The surface this nanobody covers is a mostly helical patch on a ribbon-helix-helix domain-containing protein from Alphaproteobacteria, where aromatic and other nonpolar side chains lie among a few charged ones.

Target sequence: MPGPVKRSVMIAGHSTSISLEPPFWDALVAAARAEDIPLNALVAQIDADRVLDPDPPNLASAIRVWLFERACRSQ

Starting nanobody: QLQLVESGGGLVQAGGSMRLSCAASGSSSNYVMGWHRQAPGKQRELVAAISGGGTDYDDSVKGRFTISRDNTKNTVYLQMNSLKVEDTAVYYCARLDFPPGFKLYWGQGTQVTVSS

Predicted complex (target, then binder):
């Protein structure tokens, strides 16, 4: 499996760089489609929840955990 | 099919420590692994998660619990320190493998009971 691939996403008017392994990225895109929202809106939501923590994880880690929790709830 | 086997649970006094283990019976791959817990009458909640990109913790356990991984043993650990009565729950390990598919695996659960 290839390692993380850096991709840019626009959040609140700013370009944000996210390094994710392709399977995580594909799962994130699929989740946005399932929620019927743009990918950048989903990432912005995850980022907004992330920064509420006084010691937040990096955005890529927050996305991986979000996908994990989503999978756990839908099973 | 991959199987997850939890161990390390039991009875402990408040303020004490305990380490949970979750061993996988298959090949290692890219995954997210974590621990969930379910207290009586409550919904299952995430406690801690680990991936290739880092770790994440529920606010209620930050500073007290540490998740770690030993890839040579296909095992993930949850070190629980400064245990409180409210940490009492069944702890489940869960693992999400991405290649070749999007597959979720659960362990059997292990009881952790913290007495005052």
């Amino acid at each position: 499996m290839p390692g993380p691939v850096k991709r840019s996403v626009m959040i609140a008017g700013h370009s944000t760089s996210i390094s994710l392994e392709p399977p995580f990225w594909d799962a994130l895109v699929a989740a946005a489609r399932a929620e019927d929202i743009p990918l950048n809106a989903l990432v912005a939501q995850i980022d907004a929840d992330r920064v509420l923590d006084p010691d937040p994880p990096n955005l890529a880690s927050a996305i991986r955990v979000w996908l994990f929790e989503r999978a756990c709830r839908s099973q | 099919q991959l199987q997850l086997v939890e161990s390390g649970g039991g009875l402990v006094q408040a303020g004490g420590s305990m380490r949970l283990s979750c061993a996988a019976s298959g090949s290692s791959s890219n995954y997210v692994m974590g621990w969930h817990r379910q207290a009586p009458g409550k919904q299952r909640e995430l406690v801690a998660a680990i991936s290739g990109g880092g770790t994440d913790y529920d606010d209620s356990v930050k500073g007290r619990f540490t998740i770690s991984r030993d890839n040579t043993k296909n095992t993930v650990y949850l070190q629980m320190n400064s245990l409180k009565v409210e940490d009492t729950a069944v702890y489940y390990c869960a693992r999400l493998d991405f290649p070749p598919g999007f597959k979720l695996y659960w362990g059997q659960g292990t009881q952790v009971t913290v007495s005052s």

Residues are numbered sequentially along each chain, not by an antibody scheme, and every swap is in the binder. The structures and binding effects described here may be plausible, but all are computed and none is measured.

In the starting model, target F68 is surrounded by binder V32, H36, L46, A49, A94 and L96. From the binder's CDR3 loop, F98 meets target P23 and F24, F102 meets target A27, and L104 lies along target A71, C72 and Q75. In CDR2, D56 rests against target V65.

What does L96->I do in CDR3?

Prediction: The swap is predicted to be neutral, and the starting design stays. Leucine touches target F68 and A71. Isoleucine is equally large but branches nearer the backbone; the mutant cannot be placed reliably, so its contacts offer no explanation.

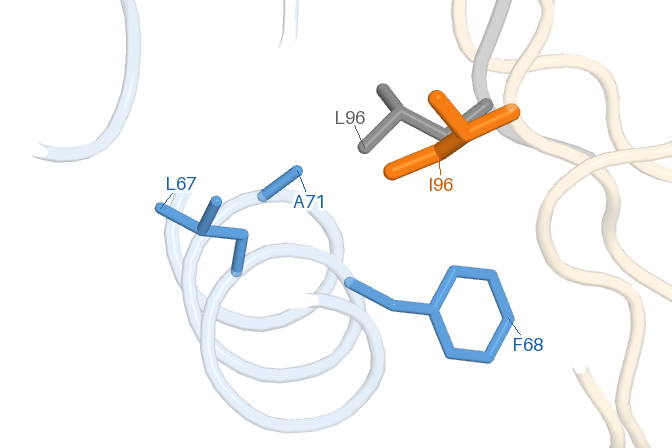
Binder L96->I is shown by target L67, F68 and A71, with the old side chain gray, the new one orange and target residues blue. These views use one predicted model apiece and draw its polar contacts as dashes; only those that persist from model to model count as bonds in the text.

What happens when F98->I removes an aromatic ring from CDR3?

Prediction: The modelled interface is about as good as before, and the swap is not kept. Isoleucine covers target P23 and F24 as phenylalanine does, while binder V32 and S51 settle against target R64. A ring appears not to be essential here.

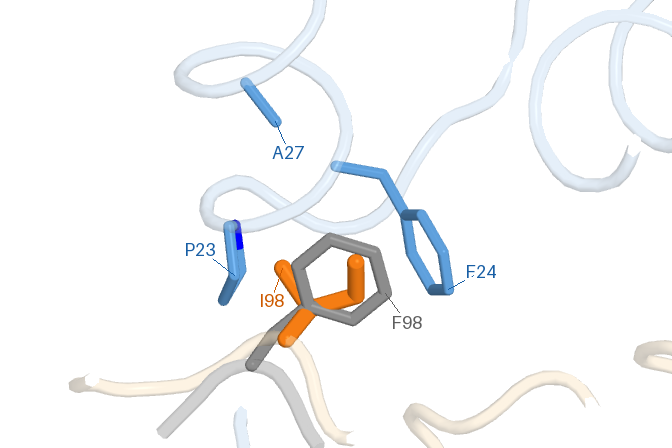
Binder F98->I is shown beside target P23, F24 and A27.

How does S51->A in CDR2 fare together with F98->Y?

Prediction: The pair is expected to make little difference, so the starting design remains. Binder S51 only grazes target R64, whereas alanine rests on it and makes a backbone hydrogen bond to target S61. Tyrosine keeps target P23 and F24 and adds M1 and E21. These extra contacts bring no clear predicted advantage.

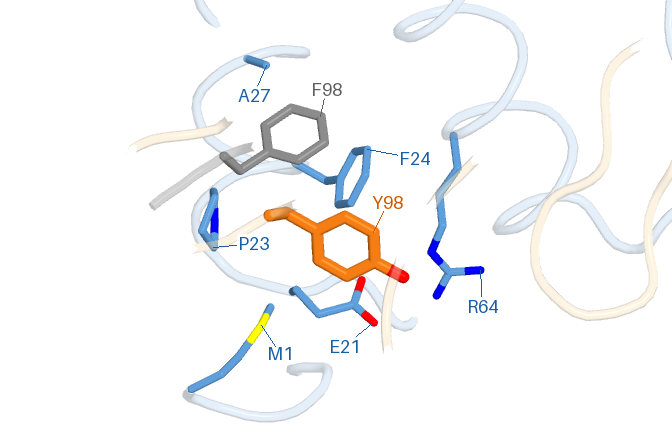
Binder F98->Y is shown with target M1, E21, P23 and F24.

What comes of F102->L, further along CDR3?

Prediction: The modelled interface improves, and this mutant becomes the best design so far. Phenylalanine touches target A27, while leucine lies against P23 and F24. Binder N30 also gains a hydrogen bond to target E21, and binder V32 reaches target R64. The smaller, still nonpolar side chain may fit better against the proline and phenylalanine rings.

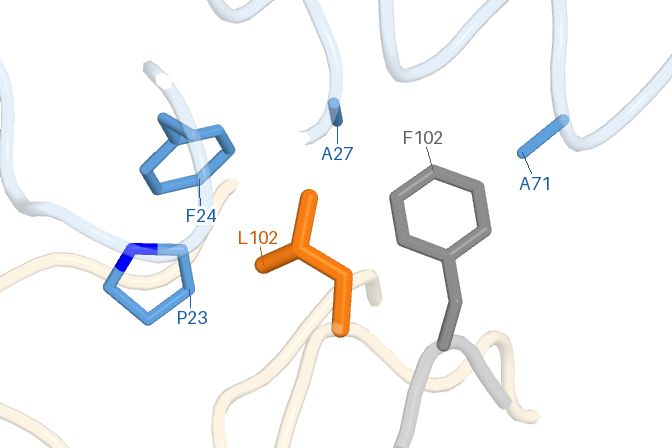
Binder F102->L is shown near target P23, F24 and A27.

What if L96->T and L102->D make CDR3 more polar?

Prediction: The result is a large predicted loss, and both leucines stay. Binder L96 covers target F68, and binder L102 covers target P23 and F24; the mutant has no dependable placement. Burying a hydroxyl or a charge against these rings is probably costly, though the two effects cannot be separated.

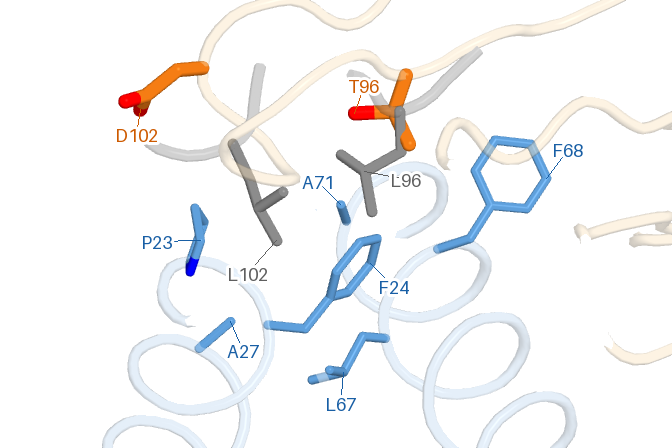
Binder L96->T and L102->D are shown with target P23, F24 and F68.

What is the effect of pairing D56->F in CDR2 with F98->Y?

Prediction: The pair is predicted to be beneficial, and both swaps are carried forward. Binder D56 touches target V65 but sits near the like charges of target D53 and E69. Phenylalanine removes that charge and spreads over target P57, A62 and V65. Tyrosine gives up target F24 and hydrogen bonds to the backbone of target P2. Less repulsion and better nonpolar contact at binder position 56 are a plausible reason, but that swap is never tested alone.

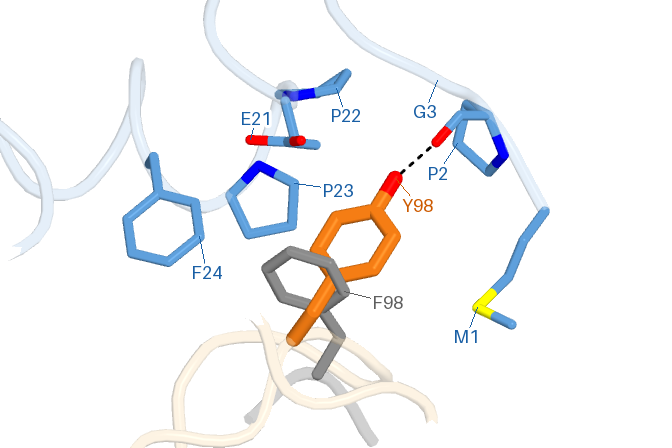
Binder F98->Y is shown among target M1, P2, E21, P23 and F24.

How does the design respond to A94->W at the base of CDR3?

Prediction: The swap is expected to hurt and is dropped. Both side chains touch target F68, but with tryptophan the nanobody sits differently on the target. This suggests that the original arrangement lacks room for a double ring.

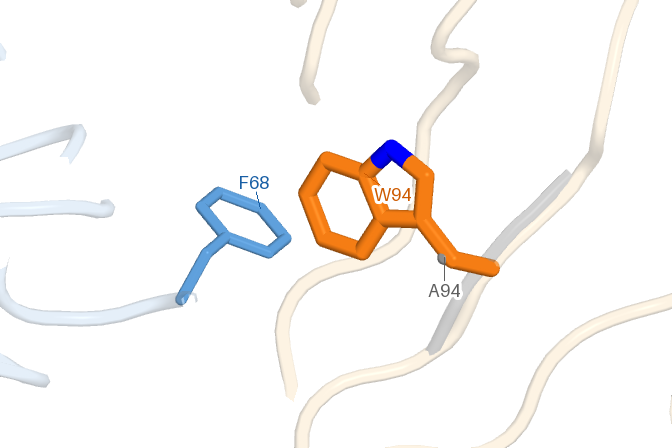
Binder A94->W is shown by target F68, with the old binder laid onto the new pose.

What follows from L96->F with L102->I?

Prediction: The modelled interface deteriorates, and neither swap is kept. Binder L96 touches target F68, and phenylalanine extends this to F24, L67 and A71. Isoleucine retains target P23 and F24, while binder V32 loses target F24. The larger ring may displace its neighbours, or isoleucine may fit less well; the contacts do not settle which.

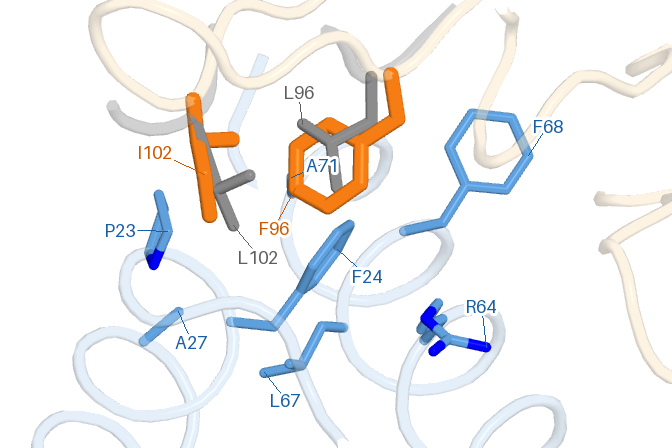
Binder L96->F and L102->I are shown with target P23, F24, L67, F68 and A71.

What do S29->L and V32->G do in CDR1?

Prediction: They are predicted to be strongly deleterious and are discarded. Binder S29 merely brushes target M1, but binder V32 sits among target F24, R64, V65 and F68. The mutant's position is uncertain. Glycine would remove those central side-chain contacts and loosen the backbone, a likely cause, although the new leucine may contribute.

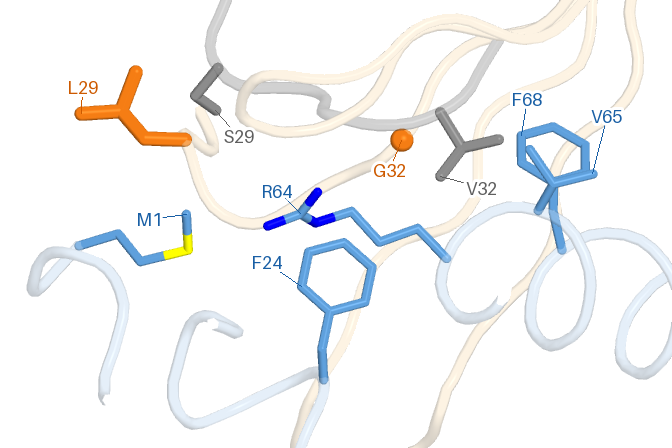
Binder V32->G and S29->L are shown with target M1, F24, R64, V65 and F68.

What about V32->K combined with G54->V in CDR2?

Prediction: The modelled interface deteriorates sharply, leaving the best design so far unchanged. No trustworthy arrangement emerges. Lysine would bring a long, positive side chain into valine's largely nonpolar site beside target R64. Valine would add bulk and restrict the loop where binder G54 skims target S61. Either could be responsible.

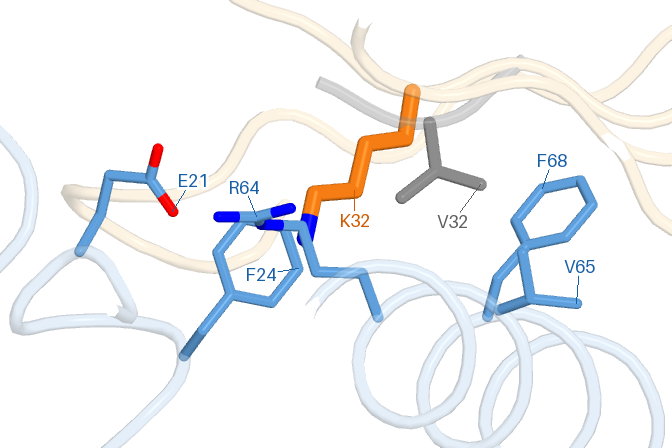
Binder V32->K is shown near target F24, R64, V65 and F68, with the mutant laid onto the earlier design's pose.

How do F56->L and L104->W fare together?

Prediction: They bring a large predicted loss and are set aside. Binder F56 covers target P57, A62 and V65, and binder L104 fits along target F68, A71, C72 and Q75. With no reliable model of the mutant complex, one can only infer that leucine covers too little, tryptophan takes too much room, or both.

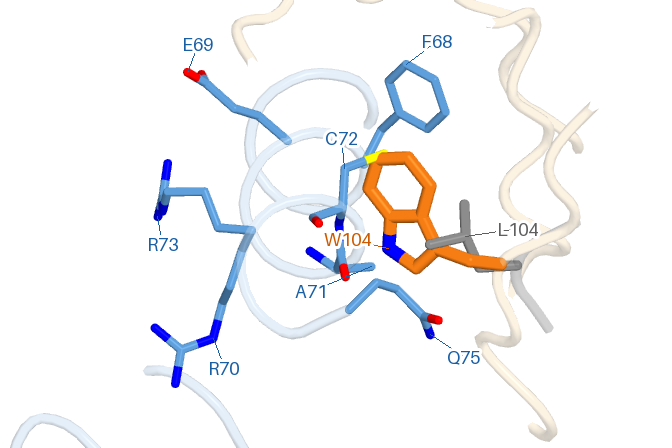
Binder L104->W is shown by target F68, A71, C72 and Q75, with the mutant laid onto the earlier design's pose.

What happens when G34->N adds a side chain in CDR1?

Prediction: This single swap is expected to hurt badly, so glycine stays. Binder G34 lies just within reach of target F68, and the asparagine mutant finds no convincing placement. Glycine's value may be the space it leaves for the target's ring.

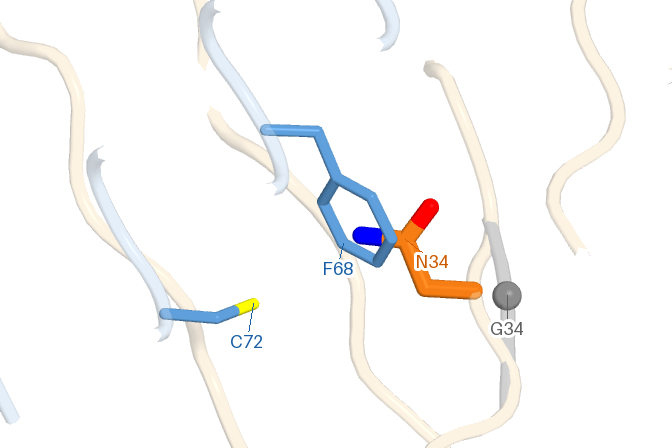
Binder G34->N is shown near target F68 and C72, with the mutant laid onto the earlier design's pose.

What does L104->Y do on its own?

Prediction: It is predicted to be deleterious and is not adopted. Tyrosine meets target F68, A71, C72 and Q75, just as leucine does. Target C72 loses binder W106 and gains binder R44, while binder L96 reaches target L67. The larger side chain may disturb nearby packing, but the contacts give no clear cause.

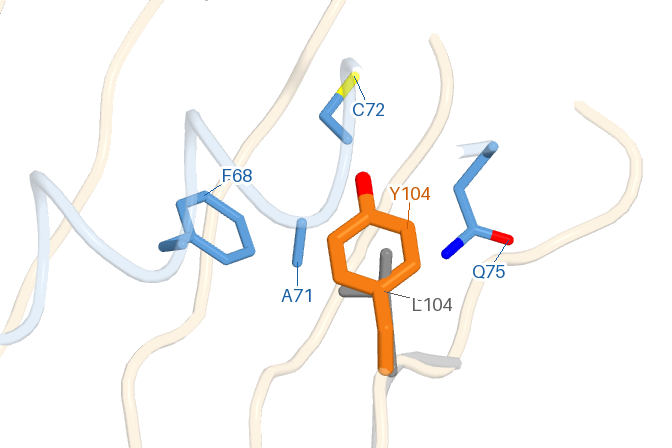
Binder L104->Y is shown against target F68, A71, C72 and Q75.

What results from V32->L together with P99->V in CDR3?

Prediction: The predicted loss is large, and both swaps are dropped. The nanobody shifts, with leucine keeping target F24 and F68 but exchanging R64 and V65 for P23 and A27. Binder P99 touches target M1, whereas its replacement has no consistent partner. Extra length at position 32 or the loss of proline's rigidity could drive the shift.

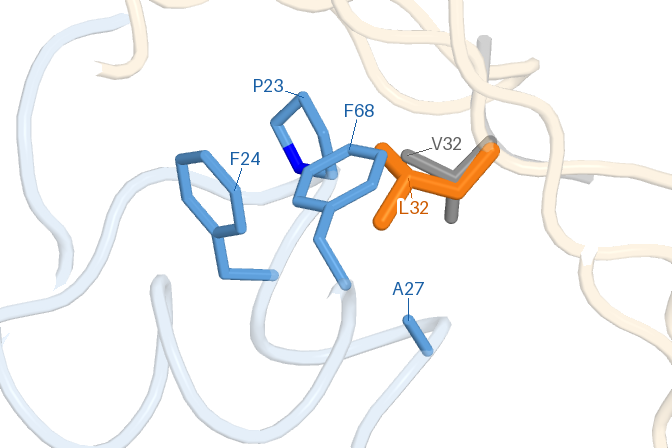
Binder V32->L is shown with target P23, F24, A27 and F68, with the old binder laid onto the new pose.

How does S51->R, a positive charge in CDR2, play out?

Prediction: The modelled interface deteriorates greatly, and the swap is rejected. Serine makes a backbone hydrogen bond to target S61. Arginine forms a salt bridge with target E21 but lies against the similarly charged target R64. Binder V32 loses target R64 and V65, and binder F56 loses target P57. Repulsion and bulk probably outweigh the new bridge.

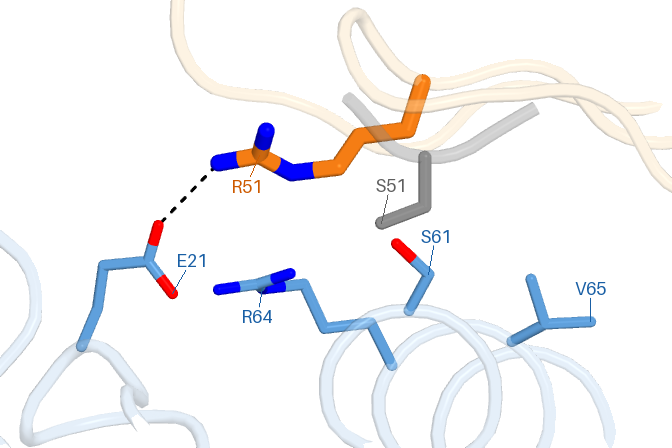
Binder S51->R is shown among target E21, S61, R64 and V65.

How does S51->D, a negative charge, play out alongside G54->A?

Prediction: The pair gives a large predicted gain and becomes the best design so far. Aspartate hydrogen bonds to target S61 and adds a salt bridge to target R64, which serine cannot make. Alanine only skims target P57 and S61. Binder R44 gains a hydrogen bond to the backbone of target C72, and binder L96 replaces V32 against target F24. Charge pairing is the likeliest explanation, though alanine may also steady the loop.

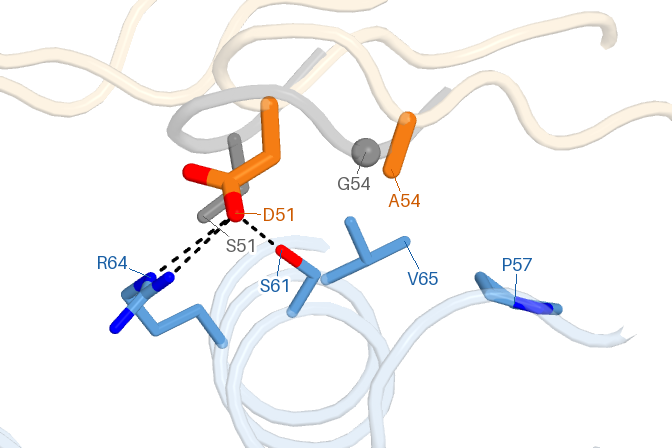
Binder S51->D and G54->A are shown with target P57, S61, R64 and V65.

What changes with D51->E and L102->N?

Prediction: The mutant is predicted to be strongly deleterious and is not kept. Glutamate preserves the hydrogen bond to target S61 and the salt bridge to target R64. Asparagine hardly reaches target P23, where leucine covers both P23 and F24. Losing that nonpolar cover may explain the result, but a cost from the longer acid cannot be excluded.

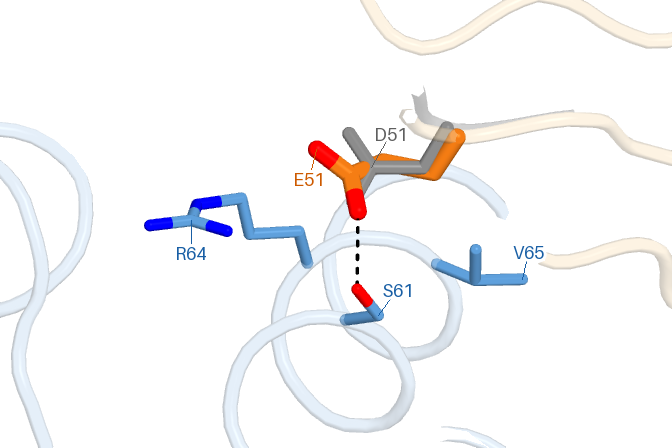
Binder D51->E is shown beside target S61, R64 and V65.

The best design overall carries S51->D, G54->A, D56->F, F98->Y and F102->L. Its interface is modelled with confidence and represents a large predicted gain over the start.

Final nanobody: QLQLVESGGGLVQAGGSMRLSCAASGSSSNYVMGWHRQAPGKQRELVAAIDGGATFYDDSVKGRFTISRDNTKNTVYLQMNSLKVEDTAVYYCARLDYPPGLKLYWGQGTQVTVSS

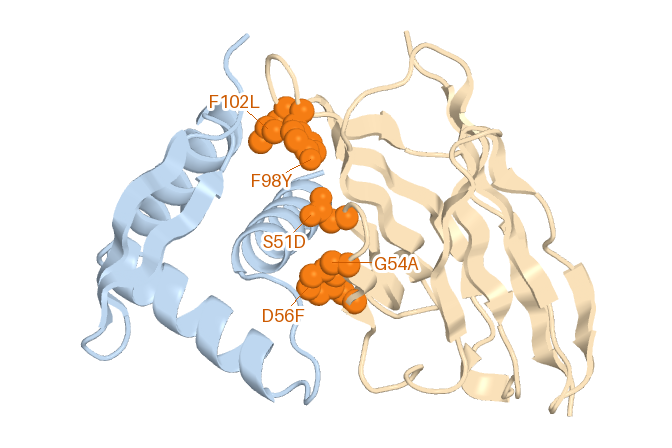
The whole final complex is shown with the target pale blue, the binder pale orange and the side chains that differ from the start as orange spheres.

For this target, the predictions favor a closely fitted nonpolar surround for target F68, built from binder V32, H36, A94, L96 and L104, with G34 apparently leaving room. They favor leucine at binder 102 against target P23 and F24. On the evidence of paired swaps, they also favor phenylalanine at binder 56 over target P57, A62 and V65, and aspartate at binder 51 facing target S61 and R64, accompanied by alanine at 54. Binder 98 appears more tolerant, with tyrosine meeting target E21, F24 and R64.

The predictions argue against arginine at binder 51 and against added bulk at 34, 94 or 104. Less directly, since those swaps come in pairs, they also discourage replacing binder V32 or putting polar side chains at 96 and 102.